Biochemist: The target is a YCII-related domain-containing protein from Actinomycetes: MKYALVIFETDESRHRIRTDRVAHRAAYETWIGKIAAAGKLISGDALDTESASATTVRKTTEATPATVTYGPAHPGEETLGGWFVIDVADREEAVELAKGLGTLETIEIRPVLEGA

The starting binder is a nanobody, numbered sequentially like the target: EVQLVESGGGVVQPGGSLRLSCAASGFTISGYVVYWYRQAAGIERELIASILEDGETHYVDSVKGRFTISRDNSENTMYLQMNSLRAEDTGLYYCAAFDLTRFFEGYELYWGQGTLVTVSS

Backbone model:
Amino acid sequence: MKYALVIFETDESRHRIRTDRVAHRAAYETWIGKIAAAGKLISGDALDTESASATTVRKTTEATPATVTYGPAHPGEETLGGWFVIDVADREEAVELAKGLGTLETIEIRPVLEGA
Amino acid sequence: EVQLVESGGGVVQPGGSLRLSCAASGFTISGYVVYWYRQAAGIERELIASILEDGETHYVDSVKGRFTISRDNSENTMYLQMNSLRAEDTGLYYCAAFDLTRFFEGYELYWGQGTLVTVSS
């Protein structure tokens, strides 16, 4: 069963990235490697989390033009930083894998809707 | 360029042993996760064993205790020792490799061409 692990940078995790980028990357590589070695890693991407890199398009009605703003859709302390898709037995396994990441990002776990 | 070449496949009786080799060229396997996959006729490839760059191993239940994955970074080669072979182990065996340091440039395995193992009485 596929789950998306959606990664959000926090104030604490950004601080750790700034103070030791090499250790932060190594924690992700170790974690990715274990999931991949178990045959459970499907995909993932990291996003540029600088505020200026985000652009948001909002649509409210068919009668009004879309609005374009610079910055994230939901500004706040947590910033969308990337995601992984994993193939695991159940939600509990997805939760345990998410706990194993040795960094301070917030991870939102959602089942992927299967097309077939 | 980048190549993985399997060898050591063949015909063996049940209870027998084979050692498969996977030689890498065009890259150095140190720093990669390396894998053995198996494909029986009419079935998708299945992961059977893997070894991380630090030597940590993973096996599926059907091969645990019978198969051993290893790597020799000095020879740029990985191995699969297969013991106590069964008829259901018959299939095409592929090695694969994944560069952890390039995950965010694209998650894609390098694949070998496969070596055939036939277990028959």

Where does it sit?

Structural biologist: Against a helical stretch of the target from Arg25 to Ala38, the loop residue Leu41, and strand residues Ile42 to Ala46 and Phe84. The structures and binding effects are all predictions, not measurements, and may be mistaken.

Biochemist: Binder His58, in CDR2, rests on target Ala37 and Ala38. Is binding preserved, improved, or reduced following H58S?

Structural biologist: Greatly reduced, in the prediction. No reliable complex emerges, perhaps because serine is too short to cover the alanines.

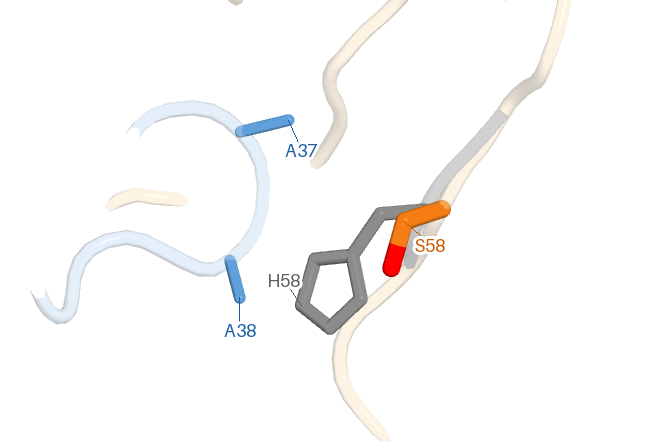
H58S overlaid on the earlier pose near target Ala37 and Ala38, with the old side chain gray, the new one orange and target residues blue. The close-ups each come from a single predicted structure, whose polar contacts are dashed; the discussion ignores those that don't recur across predictions.

Biochemist: In CDR3, Phe104 touches target Ile32, Asp45, Ala46 and Phe84. F104M would impair recognition. True?

Structural biologist: True, predicted recognition is impaired. The binder's placement becomes uncertain; flexible methionine probably fills this largely nonpolar patch less well than a ring.

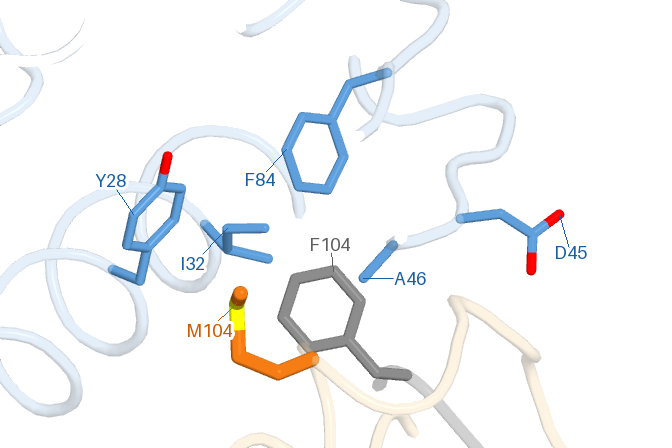
F104M with target Tyr28, Ile32, Asp45, Ala46 and Phe84.

Biochemist: Back to binder His58, on target Ala37 and Ala38. Is the effect of H58Y on affinity positive, negative, or null?

Structural biologist: Positive, as modelled, so this variant becomes the running best. Tyrosine meets the same alanines, and its larger ring may cover them more fully.

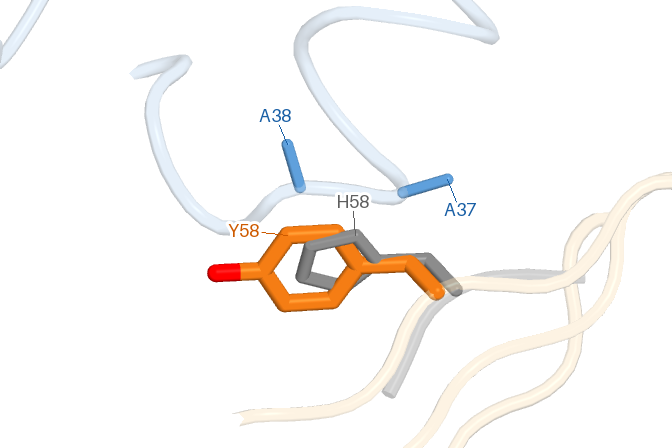
H58Y with target Ala37 and Ala38.

Biochemist: Leu52 in CDR2 lies against target Gly33, Lys34 and Ala37. Is binding better after L52F, or not?

Structural biologist: Not. It's predicted to be far worse, with no dependable pose. A rigid ring may be too bulky this close to the helix.

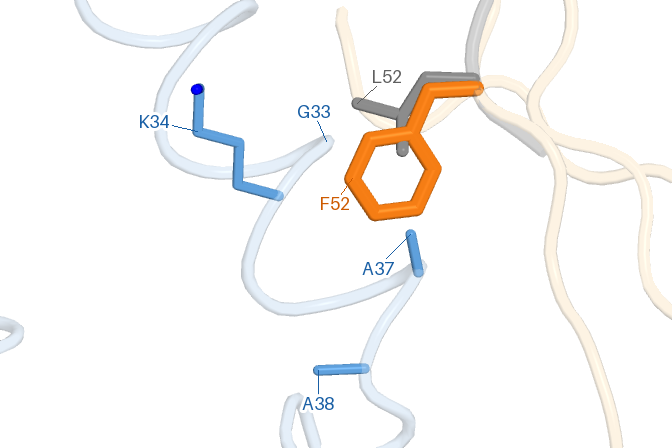
L52F overlaid on the earlier pose, with target Gly33, Lys34, Ala37 and Ala38.

Biochemist: Thr101 in CDR3 makes a backbone hydrogen bond to target Arg25. Tell me whether T101R affects binding.

Structural biologist: It seems to: predicted binding improves, and T101R joins H58Y in the running best. The backbone bond persists, so the contacts don't explain the gain. Attraction to nearby target Glu29 is one possibility.

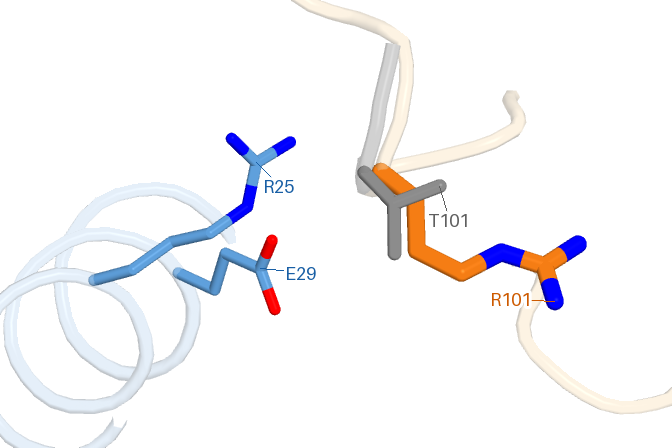
T101R with target Arg25 and Glu29.

Biochemist: Tyr107 in CDR3 leans on target Leu41 and Ile42 and hydrogen-bonds to the Leu41 backbone. Does Y107R preserve, improve, or reduce binding?

Structural biologist: It sharply reduces predicted binding, leaving no trustworthy pose. A flexible, charged side chain probably suits those hydrophobic residues poorly.

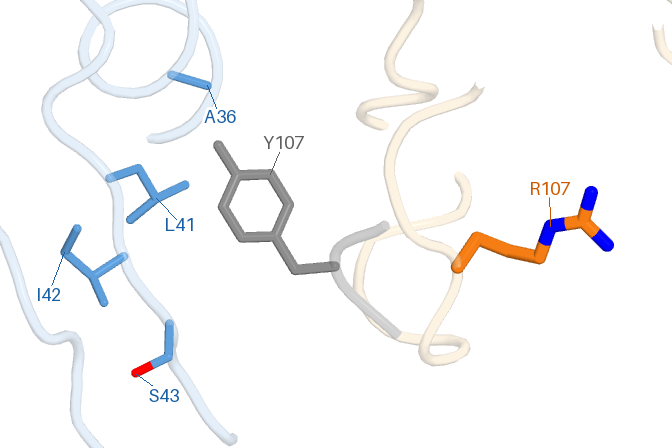
Y107R overlaid on the earlier pose, with target Ala36, Leu41, Ile42 and Ser43.

Biochemist: Y107L replaces the same ring on target Leu41 and Ile42. Suppose I say it impairs recognition. True?

Structural biologist: True, and severely, in the prediction. Again the binder has no clear placement. Hydrophobicity alone seems insufficient; leucine lacks tyrosine's reach, flat face and hydroxyl.

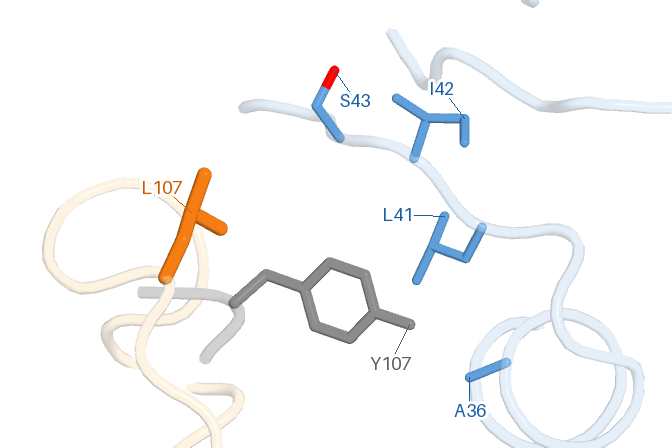
Y107L with target Ala36, Leu41, Ile42 and Ser43.

Biochemist: In the running best, Tyr35 of CDR1 touches target Ala36 and hydrogen-bonds to its backbone. Is Y35M positive, negative, or null for affinity?

Structural biologist: Negative, as computed. Methionine only grazes Ala36. Binder Phe98 gains contact there, but the hydrogen bonds from binder Arg101 to target Arg25 and binder Tyr107 to target Leu41 disappear. Losing the ring may shift how CDR3 sits.

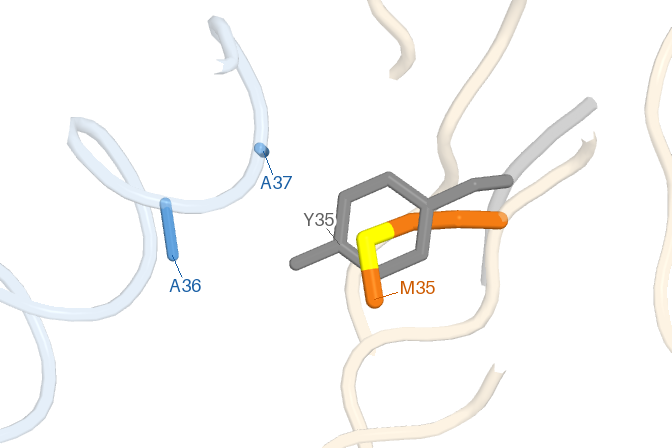
Y35M with target Ala36 and Ala37.

Biochemist: Binder Leu52 contacts target Gly33, Lys34 and Ala37. Is binding better after L52Y, or not?

Structural biologist: Not. Predicted binding is much worse, and no convincing complex forms. As with phenylalanine, crowding against the helix is the likely cause.

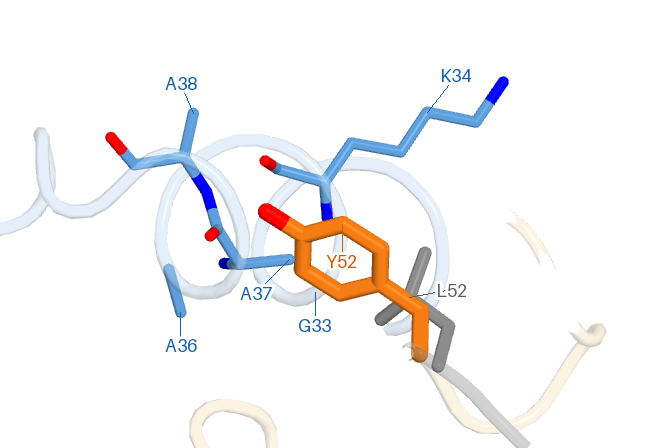
L52Y overlaid on the earlier pose, with target Gly33, Lys34 and Ala37.

Biochemist: Binder Phe104 now nestles among target Ile32, Gly44, Asp45, Ala46 and Phe84. Tell me whether F104A affects binding.

Structural biologist: It seems to: modelled binding weakens greatly, with no settled pose. Alanine presumably leaves a hollow that methionine, with its milder loss, could partly fill.

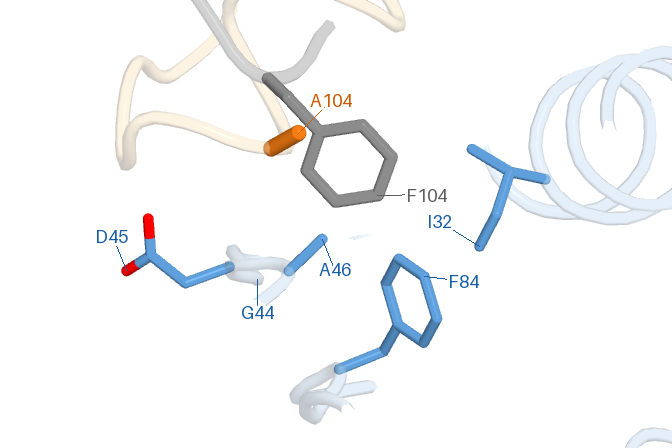
F104A with target Ile32, Gly44, Asp45, Ala46 and Phe84.

Biochemist: Binder Tyr58 covers target Ala37 and Ala38. Is binding preserved, improved, or reduced following Y58M?

Structural biologist: Reduced, the prediction says. Methionine reaches both alanines, and binder Phe98 picks up target Ala36, so the contacts alone don't account for it. A flat ring may simply fit better.

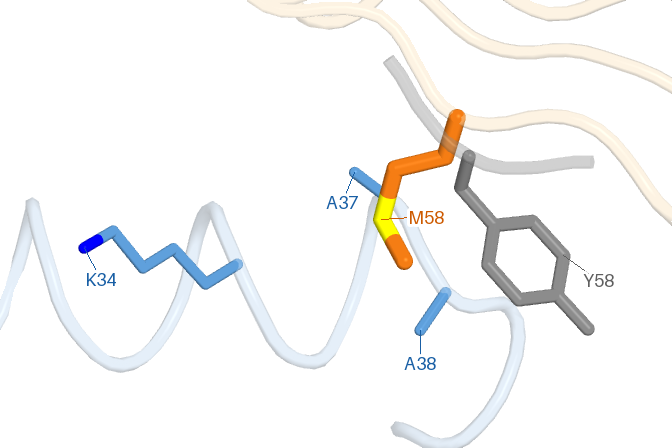
Y58M with target Lys34, Ala37 and Ala38.

Biochemist: Phe103 in CDR3 sits against target Ile32, Leu41, Ser43, Gly44 and Phe84. F103K would impair recognition. True?

Structural biologist: True, recognition is expected to suffer badly. No reliable pose remains, probably because lysine removes the ring and brings a charge into a hydrophobic patch.

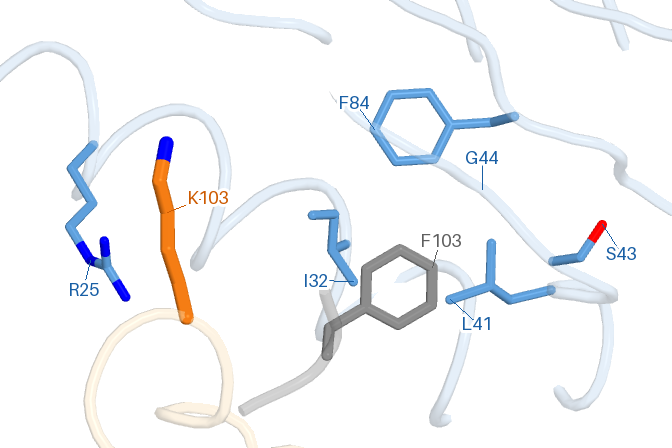
F103K overlaid on the earlier pose, with target Ile32, Leu41, Ser43, Gly44 and Phe84.

Biochemist: Binder Tyr35 touches and hydrogen-bonds to target Ala36. Is the effect of Y35D positive, negative, or null?

Structural biologist: Strongly negative for predicted affinity, and the arrangement becomes uncertain. Short, charged aspartate is likely a poor partner for a methyl group and a backbone carbonyl.

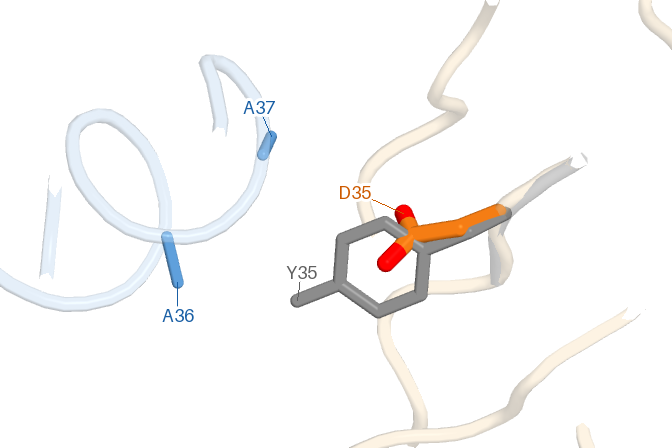
Y35D overlaid on the earlier pose, with target Ala36 and Ala37.

Biochemist: Take binder Tyr58 again, over target Ala37 and Ala38. Is binding better after Y58L, or not?

Structural biologist: Not. It's computed to be worse, although leucine keeps both contacts and binder Phe98 gains target Ala36. Together with methionine, that suggests tyrosine's shape matters beyond hydrophobicity.

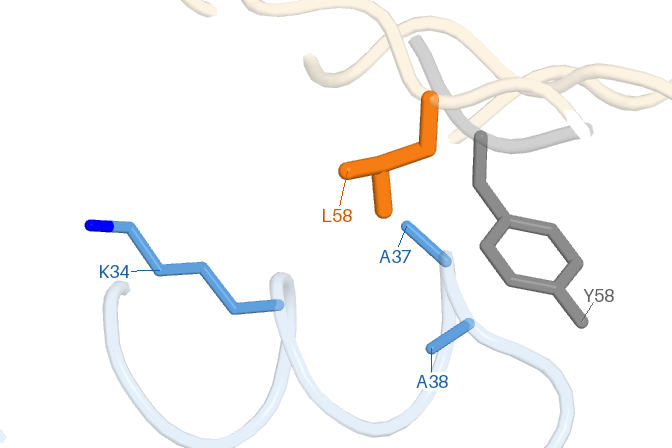
Y58L with target Lys34, Ala37 and Ala38.

Biochemist: Leu100 in CDR3 meets target Glu29, Ile32 and Gly33. Tell me whether L100P affects binding.

Structural biologist: It seems to: predicted binding improves greatly, and L100P enters the running best. Proline keeps Glu29 and Gly33 but gives up Ile32. Meanwhile binder Phe98 gains target Ile32 and Ala36, and binder Val33 gains target Gly33. Compact proline restricts the backbone, so it may steady the loop and let its neighbours settle closer.

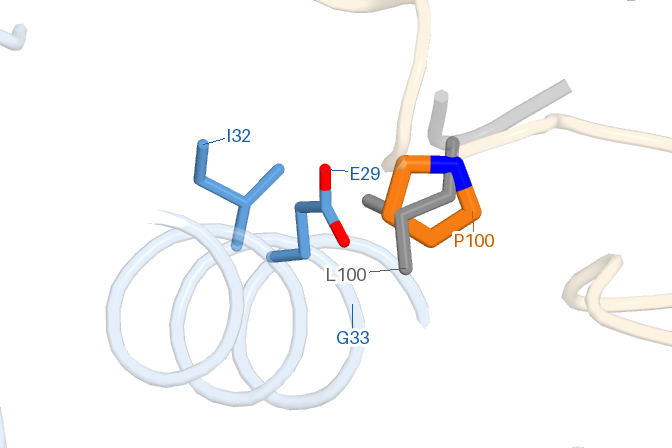
L100P with target Glu29, Ile32 and Gly33.

Biochemist: With that proline present, binder Leu52 touches target Lys34 and Ala37. Is binding preserved, improved, or reduced following L52F now?

Structural biologist: Greatly reduced again, as modelled. The ring contacts target Thr30 and Lys34 and loses Ala37, suggesting that it cannot fit where leucine sits.

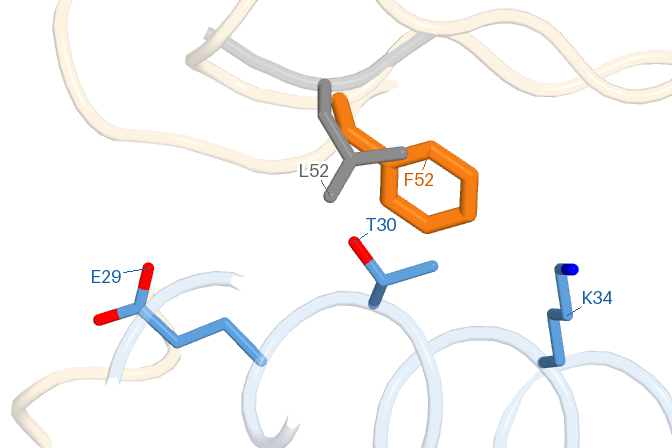
L52F with the old binder overlaid on the new pose, near target Glu29, Thr30 and Lys34.

Biochemist: Binder Tyr35 now touches target Ala36 and Ala37, keeping its bond to the Ala36 backbone. Y35H would impair recognition. True?

Structural biologist: Not true; predicted recognition stays about steady, and the running best keeps tyrosine. Histidine only brushes the alanines, and both that bond and binder Tyr107's bond to target Leu41 vanish. Neither seems essential in this background.

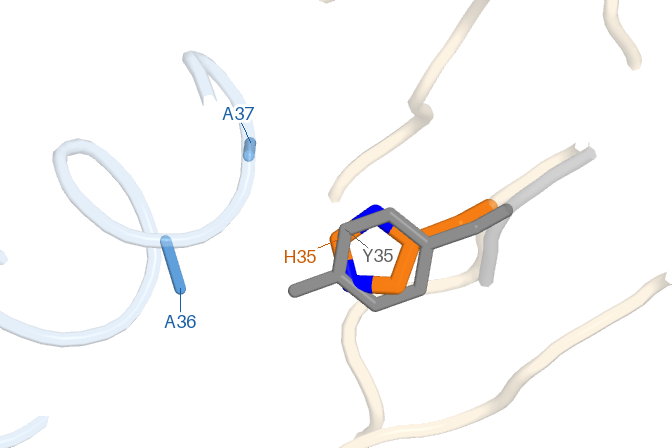
Y35H with target Ala36 and Ala37.

Biochemist: Y35F removes just the hydroxyl that bonds to target Ala36. Is its effect on affinity positive, negative, or null?

Structural biologist: Roughly null, by prediction, so tyrosine stays. Phenylalanine rests on Ala36, while binder Tyr107 again loses its hydrogen bond. A ring may matter more than the hydroxyl, though the methionine and aspartate variants lack binder Pro100, which clouds the comparison.

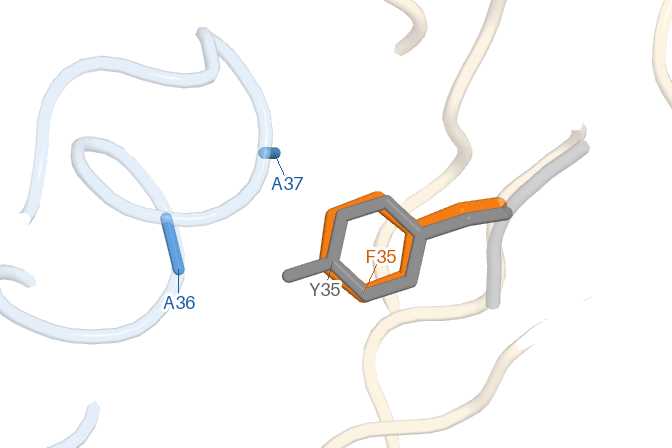
Y35F with target Ala36 and Ala37.

Biochemist: Ser50 in CDR2 touches target Ala37 and hydrogen-bonds to its backbone. Is binding better after S50M, or not?

Structural biologist: Not. It's predicted to be far worse, without a credible pose. Methionine cannot donate that bond and is probably too large for the gap.

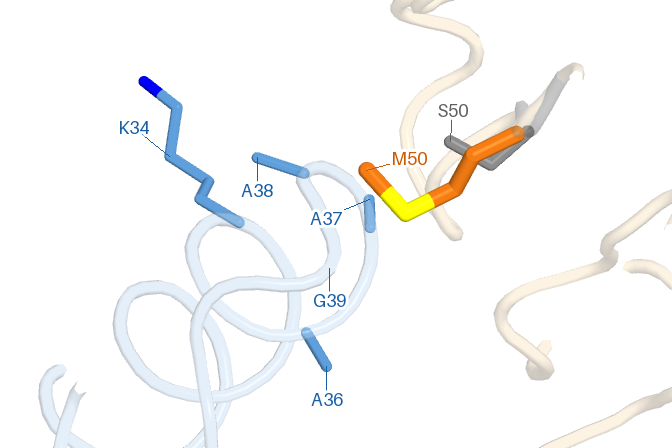
S50M overlaid on the earlier pose, with target Ala36, Ala37 and Ala38.

Biochemist: Which design is best overall?

Structural biologist: H58Y/T101R/L100P, predicted to bind far better than the start, with a confidently modelled interface: EVQLVESGGGVVQPGGSLRLSCAASGFTISGYVVYWYRQAAGIERELIASILEDGETYYVDSVKGRFTISRDNSENTMYLQMNSLRAEDTGLYYCAAFDPRRFFEGYELYWGQGTLVTVSS

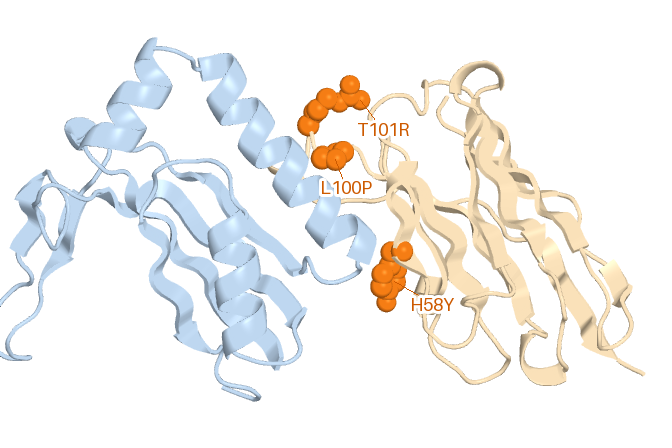
The final complex, with the target pale blue, the binder pale orange and the H58Y/T101R/L100P side chains as orange spheres.

Biochemist: So what does this target want from a binder?

Structural biologist: The predictions favor aromatic CDR3 side chains on its hydrophobic surface: Phe103 and Phe104 around target Ile32 and Phe84, and Tyr107 on target Leu41 and Ile42. In the same loop they favor proline at 100, with Phe98 settling against the helix, and arginine at 101, which touches target Glu29 in the final complex.

Around target Ala36 to Ala38, they favor tyrosine at binder position 58, leucine at 52, a small hydrogen-bonding serine at 50, and a ring at 35, where tyrosine, phenylalanine and histidine fare similarly. They argue against extra bulk at 50 or 52, charged replacements like those at 35, 103 and 107, and giving up the rings at 58, 104 or 107.